A binder for this site on a DDH domain-containing protein from Lactobacillaceae had to cope with two kinds of chemistry at once. Positively charged arginine and lysine side chains lay beside a largely nonpolar stretch of loop, so charge and shape both had to be accommodated. The structures and effects on binding described here were all computed, not measured.

Target sequence: MQILTIGPRQSTVGIDIAVINAARLASAFGKDAAPSAYTRLSPVMRDIVKFWGVAPPIVVKAVAGAAGGVVMVGHNDLAVSAPDISEANVVAVVDNHRMSGFRASHPVYIRLEPVASVNTILTELYQERDVMLSPLSAGLLLTGIWCDTRQLTADATTEKDQVAAAYLADRIQRDRHLLADRVSAWVSA

Starting binder, the initial lead: MTIEELAEILEKVLKDLGVKVESLSISEDIDMVHVVLYSPDGKRADKEFAAFINDDGKPSSQGEIELIPGDKEAAYKVLKELIEEKVKR

The two are predicted to dock like this:
Amino acid sequence: MQILTIGPRQSTVGIDIAVINAARLASAFGKDAAPSAYTRLSPVMRDIVKFWGVAPPIVVKAVAGAAGGVVMVGHNDLAVSAPDISEANVVAVVDNHRMSGFRASHPVYIRLEPVASVNTILTELYQERDVMLSPLSAGLLLTGIWCDTRQLTADATTEKDQVAAAYLADRIQRDRHLLADRVSAWVSA
Amino acid sequence: MTIEELAEILEKVLKDLGVKVESLSISEDIDMVHVVLYSPDGKRADKEFAAFINDDGKPSSQGEIELIPGDKEAAYKVLKELIEEKVKR
């Protein structure tokens, strides 16, 4: 039964990356998971997907049909989520925004932390669950954190963001300077 | 060569080597073939890479990114060696 990960209708590059990362984390747990998007990827997201060599999200019009349920990434407010989210089986929420507008008829795993990047939370979940972190997944997580924090220079950057980024940087197999240059370009687009 | 033709060659290599495939998909918008293979014991689908056609002609590998020659015969040979190495580890 396939789980879909999904972001808010109005998203950021960092959250779009986190949607992919959340699906990859669920797959590392042995779940059948896929990242989803509302539209075809932006040019920036196409570059990121190509840079890391990952399959792009599937484009969906609705999420309620996801037999494995839905993971809300980078938001918790039903009003800014998929149009049919109130009809979906939401099984998890992973977010770094204020709690607002979430309701469920059943228990839901909810992870909210006051950090600058939801990718920081996903990194912590890899570590807490002792799940194998591939160099590719480490690179995507780092890219997400760096996009969300302007390479750790944003005022909102927390110690957890810094620790997660350092941990990930030690595990990538791409040139860090090349990635840093790419992140600078992607954020400025 | 087209990205569809690269995917066909890759499928032939995988069949010829008897490698178990979790997924193989084409992303035409970025001219990429994405591949996930099972480990040799068939239990873990952890051999992931992306293949691109290299207009410059030389094969190269950077992490999970594989640049494949545009010549079909050369592509087959490069992919065969690449897959053999990936499933060995």
């Amino acid at each position: 039964m396939q789980i879909l990960t999904i972001g808010p209708r109005q998203s950021t590059v960092g959250i779009d990356i986190a949607v992919i990362n959340a699906a990859r984390l669920a797959s590392a747990f042995g779940k059948d998971a896929a990242p989803s998007a509302y539209t075809r990827l932006s040019p920036v997201m196409r570059d990121i997907v190509k840079f890391w060599g990952v399959a792009p999200p599937i484009v969906v019009k609705a999420v309620a049909g996801a037999a494995g349920g839905v993971v809300m990434v980078g938001h918790n407010d039903l009003a800014v989520s998929a149009p049919d989210i109130s009809e979906a089986n939401v099984v998890a929420v992973v977010d770094n925004h204020r709690m607002s507008g979430f309701r469920a008829s059943h228990p839901v795993y909810i992870r909210l932390e006051p950090v600058a990047s939801v990718n920081t939370i996903l990194t912590e979940l890899y570590q807490e669950r002792d799940v194998m972190l591939s160099p590719l997944s480490a690179g995507l997580l780092l890219t997400g954190i760096w996009c969300d924090t302007r390479q750790l220079t944003a005022d909102a950057t927390t110690e957890k963001d810094q620790v997660a980024a350092a941990y990930l940087a030690d595990r990538i197999q791409r040139d860090r300077h090349l990635l840093a240059d790419r992140v600078s370009a992607w954020v400025s687009a | 060569m087209t990205i569809e033709e690269l995917a066909e060659i890759l499928e032939k290599v995988l069949k010829d080597l008897g490698v178990k495939v979790e997924s193989l998909s084409i992303s035409e918008d970025i001219d990429m073939v994405h591949v996930v293979l099972y480990s040799p014991d068939g239990k873990r689908a952890d051999k992931e890479f992306a293949a691109f056609i290299n207009d410059d002609g030389k094969p190269s590998s950077q992490g999970e990114i594989e640049l494949i020659p545009g010549d079909k015969e050369a592509a087959y040979k490069v992919l065969k060696e690449l897959i053999e190495e990936k499933v060995k580890r």

The first mutant carried E48Y. The binder's Glu48, on its third strand, had formed a salt bridge with target Arg24 and rested against target Leu136. The swap was predicted to destabilize the complex severely, and no reliable binding arrangement emerged. Tyrosine lacks the charge that paired with the arginine, and its ring may have been too bulky.

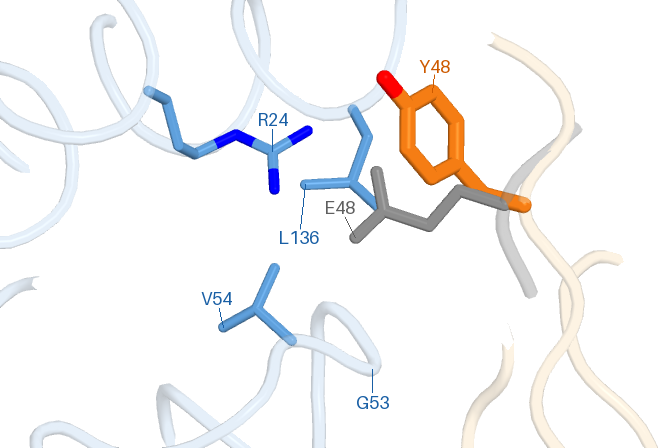
E48Y overlaid on the lead's pose near target Arg24 and Leu136, with the old side chain gray, the new one orange and target residues blue. Throughout, dashed lines are the polar contacts of just the one model drawn; the description keeps to bonds found in a majority of the models.

I30N+E64L changed two loop residues: Ile30 had lain against target Arg46 and Lys50, and Glu64 against target Leu136. The modelled interface deteriorated sharply, leaving the binder's position uncertain. Asparagine may have offered too little nonpolar surface, but neither swap could be singled out.

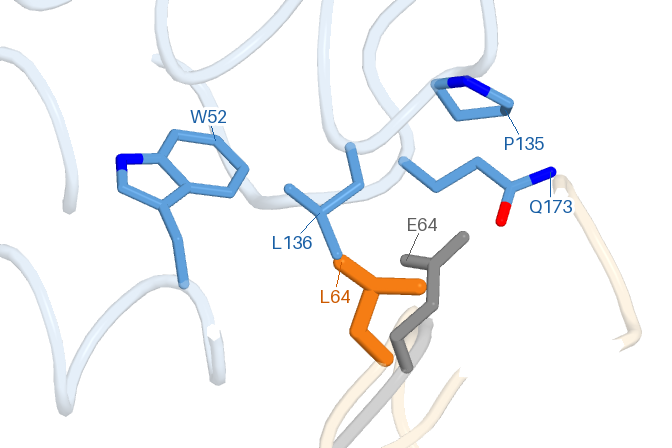
E64L overlaid on the lead's pose near target Trp52, Pro135, Leu136 and Gln173.

F52W+E64M replaced Phe52, a third-strand residue touching target Lys50, together with the Glu64 beside target Leu136. This mutant underperformed by a wide margin in silico. With no dependable structure, the result alone could not show which swap was responsible.

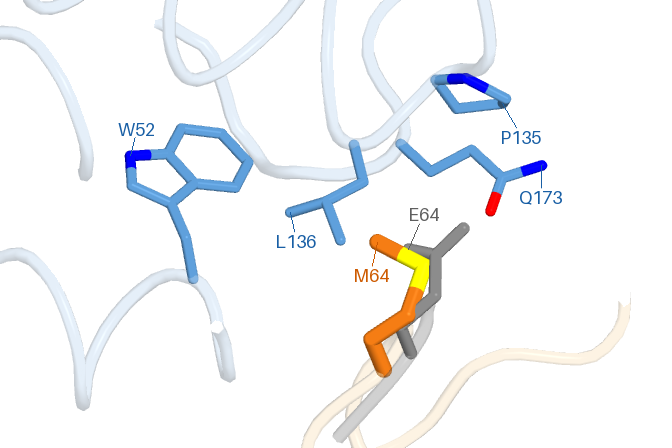
E64M near target Trp52, Pro135, Leu136 and Gln173.

In E48I+F52Q, the swaps removed the glutamate paired with target Arg24 and the ring against target Lys50. The pair was predicted to destabilize the complex. Ile48 still met target Leu136 and Gln52 still met Lys50, which gained contacts with binder Met32 and the Ile30 backbone. However, the salt bridge was gone, as was Glu64's contact with Leu136. The missing charge was a plausible cause, though it was not isolated.

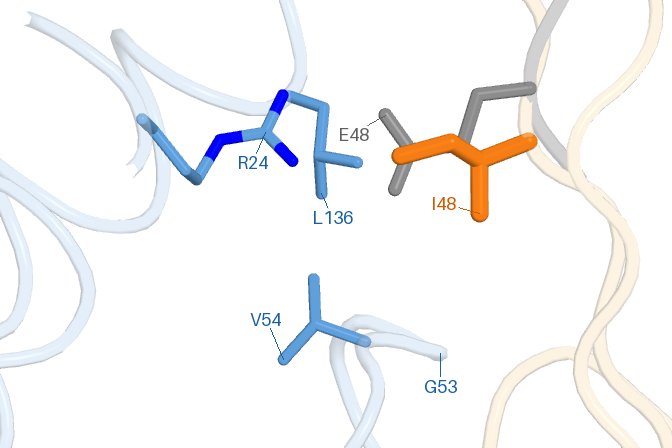
E48I near target Arg24, Gly53, Val54 and Leu136.

E48W placed tryptophan at the same position between target Arg24 and Leu136. The modelled interface deteriorated greatly, and the binder found no convincing placement. As with tyrosine, a larger surface apparently could not substitute for the carboxylate.

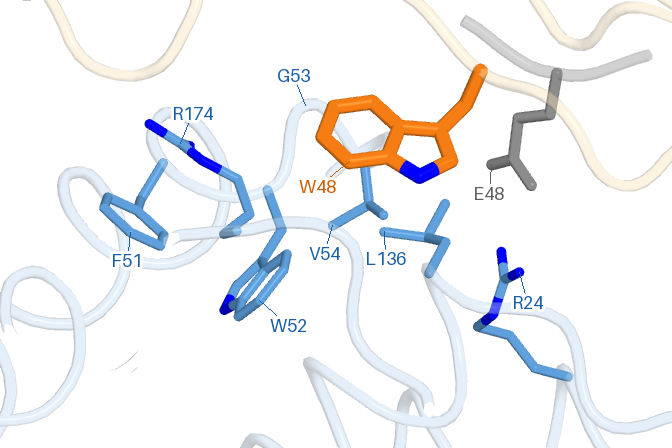
E48W among target Arg24, Trp52, Val54 and Leu136.

A50M lengthened the binder's Ala50, whose methyl group projected from the third strand onto target Gly53. In silico the mutant fell far below the current lead and gave no trustworthy complex. Glycine lets a partner come very close to the backbone, which probably left no room for methionine.

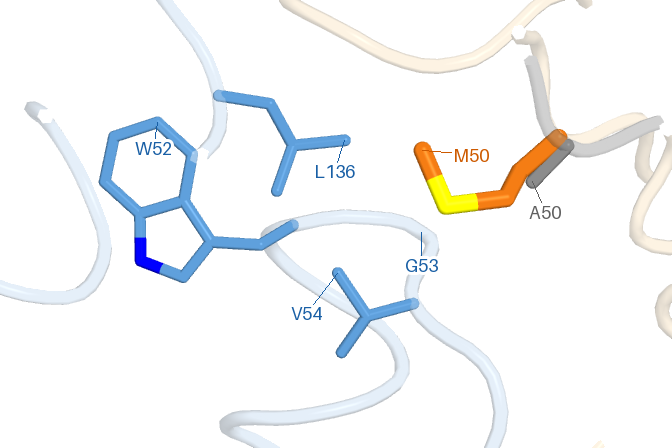
A50M overlaid on the lead's pose near target Trp52, Gly53 and Val54.

H34L altered the second strand, where His34 had rested on target Val54 and Ala55. Strong destabilization was predicted, with no well-defined docking arrangement. Although those neighbors were nonpolar, histidine's flat ring or its ability to form hydrogen bonds may have suited this exposed backbone better than a branched leucine.

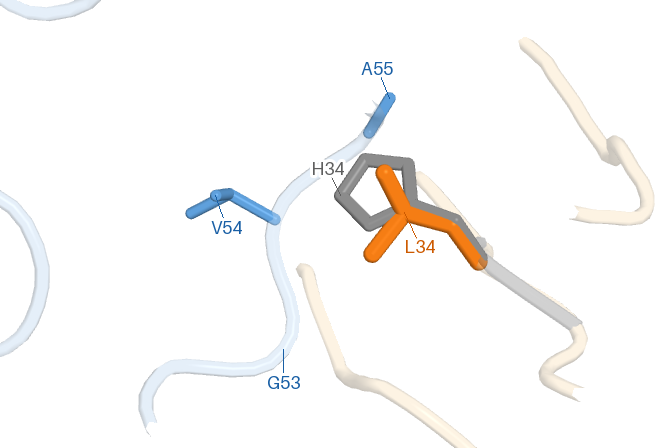
H34L overlaid on the lead's pose near target Gly53, Val54 and Ala55.

I30R exchanged the isoleucine lying against target Arg46 and Lys50 for arginine. The mutant underperformed heavily in silico, and its placement was unresolved. Repulsion from the two positive neighbors was the likely reason.

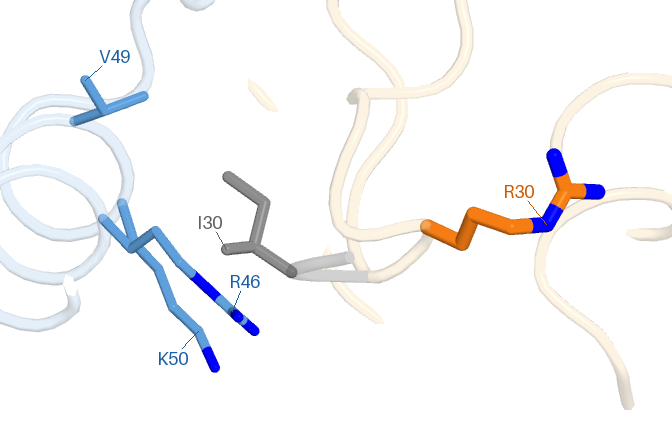
I30R overlaid on the lead's pose near target Arg46, Val49 and Lys50.

D29W+E64F put aromatic rings in two loops, where Asp29 had formed a salt bridge with target Arg40 and Glu64 had touched target Leu136. Predicted stability was essentially unchanged. Trp29 spread over target Arg40, Leu41, Arg46 and Pro56, while Phe64 reached target Trp52, Pro135, Leu136 and Gln173. The added packing may only have offset the loss of the salt bridge and of a hydrogen bond from binder Gln62 to target Arg174. The lead was kept.

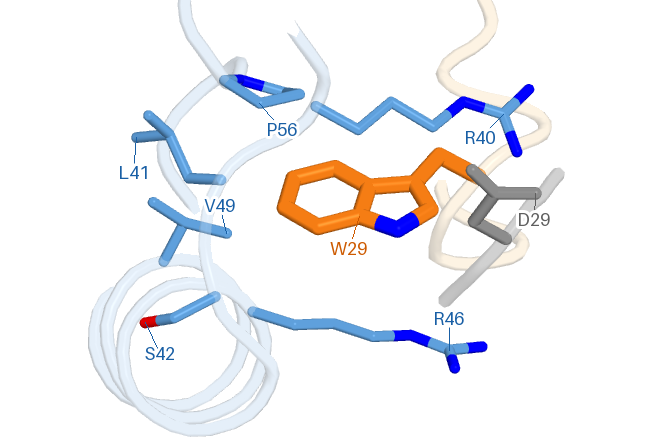
D29W near target Arg40, Leu41, Arg46 and Pro56.

E48K+I65Y reversed the charge facing target Arg24 and enlarged loop residue Ile65, which had only grazed target residues 50 to 53 and Arg174. The modelled interface deteriorated drastically, without a credible bound structure. Lysine would be expected to repel Arg24, although Tyr65 may also have contributed.

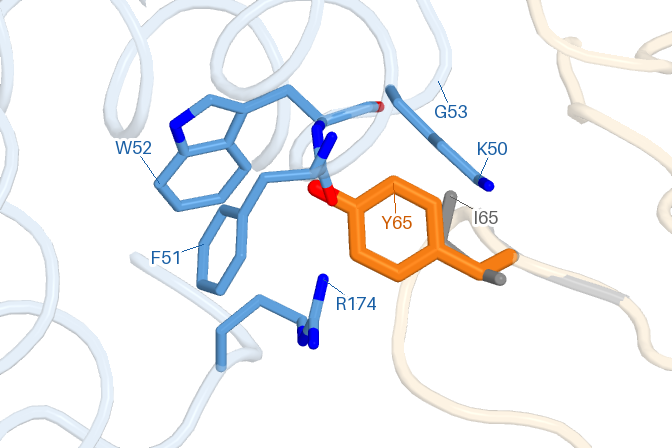
I65Y overlaid on the lead's pose near target Lys50, Phe51, Trp52 and Arg174.

S27T+F52Y added a methyl group to first-strand Ser27, which touched target Pro56, and a hydroxyl to the ring against target Lys50. These small additions were predicted to destabilize the complex greatly. No reliable contacts remained to explain the loss or assign it to either swap.

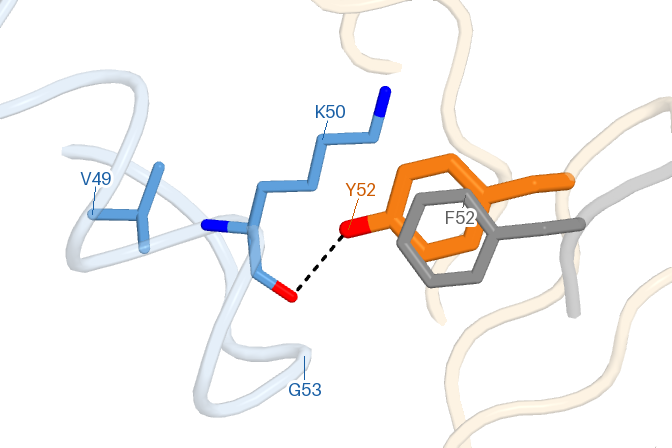
F52Y near target Val49, Lys50 and Gly53.

A50L+E64R enlarged the alanine on target Gly53 and reversed the charge beside target Leu136. The mutant badly underperformed the current lead in silico and could not be placed with confidence. Crowding at position 50 would agree with the methionine result, but Arg64 could not be excluded as a cause.

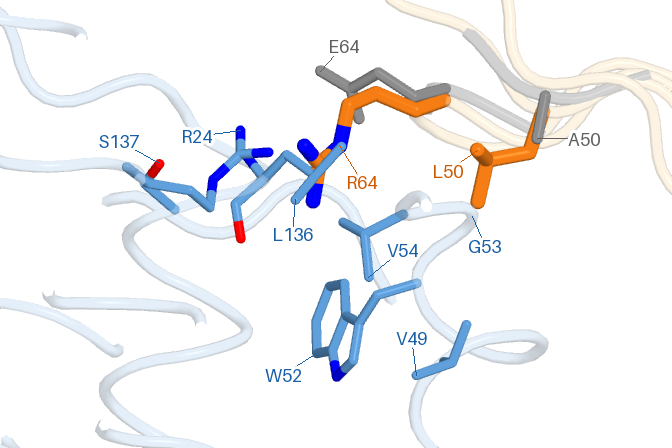
A50L+E64R overlaid on the lead's pose near target Arg24, Gly53, Val54 and Leu136.

F52W changed only the phenylalanine against target Lys50. The swap was predicted to stabilize the complex substantially, and this mutant became the current lead. Trp52 still lay on Lys50, but the binder shifted. Its Asp29 gained hydrogen bonds with target Arg40 and the Leu41 backbone, and its Ile30 moved from Lys50 to target Pro56. Binder Met32 left target Gly53, and Gln62 lost its bond to target Arg174. The broader indole ring may have cradled the lysine better and favored the new position. In hindsight, E64M appeared to have caused the earlier loss in F52W+E64M, at least in that pairing.

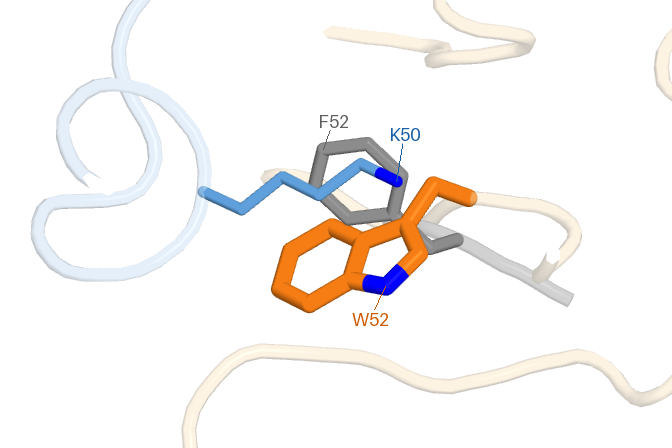
F52W beside target Lys50, with the previous binder overlaid on the new pose.

S61N+V87L, built on that lead, altered a fourth-strand and a second-helix residue, neither in sustained contact with the target. The mutant performed about equally in silico and was not retained. The new side chains also stayed clear of the interface, and losing the hydrogen bond from the Asp29 backbone to target Arg40 had no evident cost.

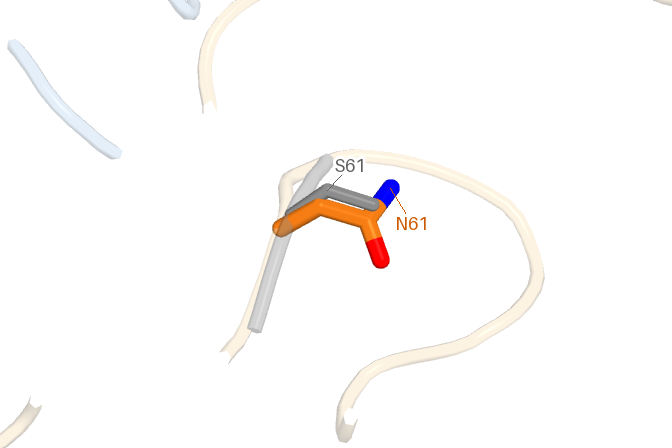
S61N, with no target residue near enough to be drawn.

I30M+N54D replaced Ile30, now against target Arg46 and Pro56, and third-strand Asn54, which only brushed target Lys50. The modelled interface improved, and both swaps were carried forward. Met30 touched target Arg46, Val49, Lys50 and Pro56, and binder Met32 also reached Pro56, while Asp29 lost its bond to the Leu41 backbone. Flexible, uncharged methionine plausibly filled this patch more completely. Asp54 made no lasting contact, but its charge might have complemented the basic surface, so the credit could not be divided.

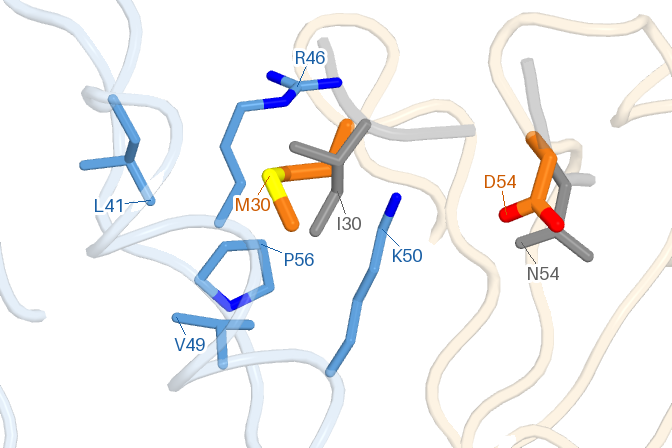
I30M+N54D with target Leu41, Arg46, Val49, Lys50 and Pro56.

K72I changed a second-helix lysine that had no persistent target contact. This mutant underperformed the current lead in silico. Ile72 likewise stayed away from the target, while binder His34 gained a hydrogen bond to the target's Ala55 backbone and Glu64 touched target Leu136. These contacts did not explain the decline.

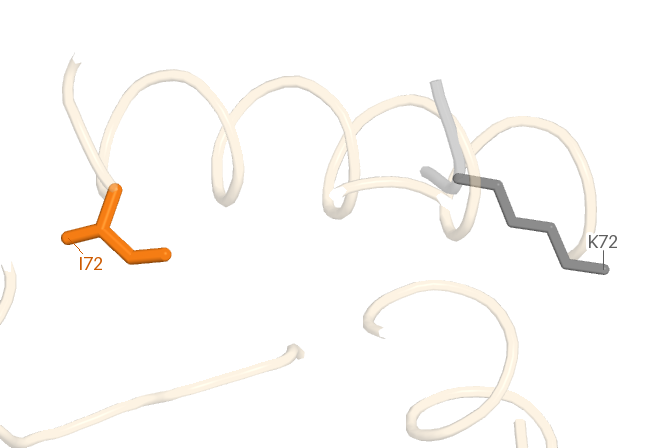
K72I with the previous binder overlaid on the new pose and no target residue near enough to be drawn.

The best design overall carried I30M+F52W+N54D. It far outperformed the starting binder in silico, and its interface was predicted with confidence.

Final sequence: MTIEELAEILEKVLKDLGVKVESLSISEDMDMVHVVLYSPDGKRADKEFAAWIDDDGKPSSQGEIELIPGDKEAAYKVLKELIEEKVKR

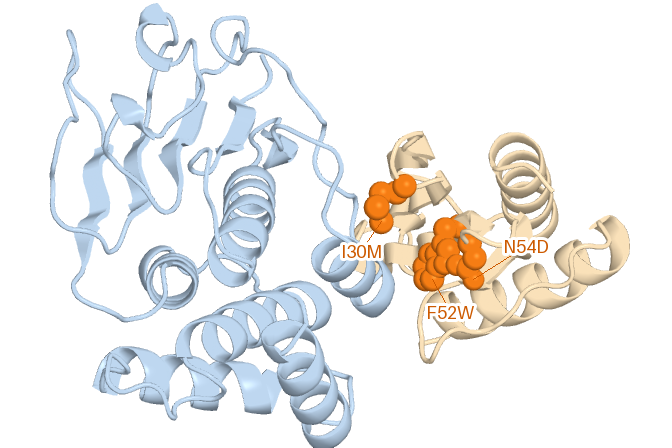
The final complex, with the target pale blue, the binder pale orange and the changed side chains as orange spheres.

Taken together, the predictions favored a binder that met the target's basic residues with acids and close packing. Glu48 paired with target Arg24, and every mutant lacking it fared worse. Asp29 ended up bridging target Arg40 and Arg46, although tryptophan was tolerated there alongside E64F. The clearest single gain came from tryptophan at binder position 52, against target Lys50. Methionines at 30 and 32 covered target Val49, Lys50 and Pro56, with Ser27 also on the proline, and the gain from Met30 came together with Asp54. Along the target's loop, the models preferred a small alanine at binder position 50 over Gly53 and histidine at 34 over Val54 and Ala55. They disfavored positive charge at 30, loss of the acid at 48, added bulk at 50 and leucine at 34, and gave no support to replacing Glu64 or the distant Lys72.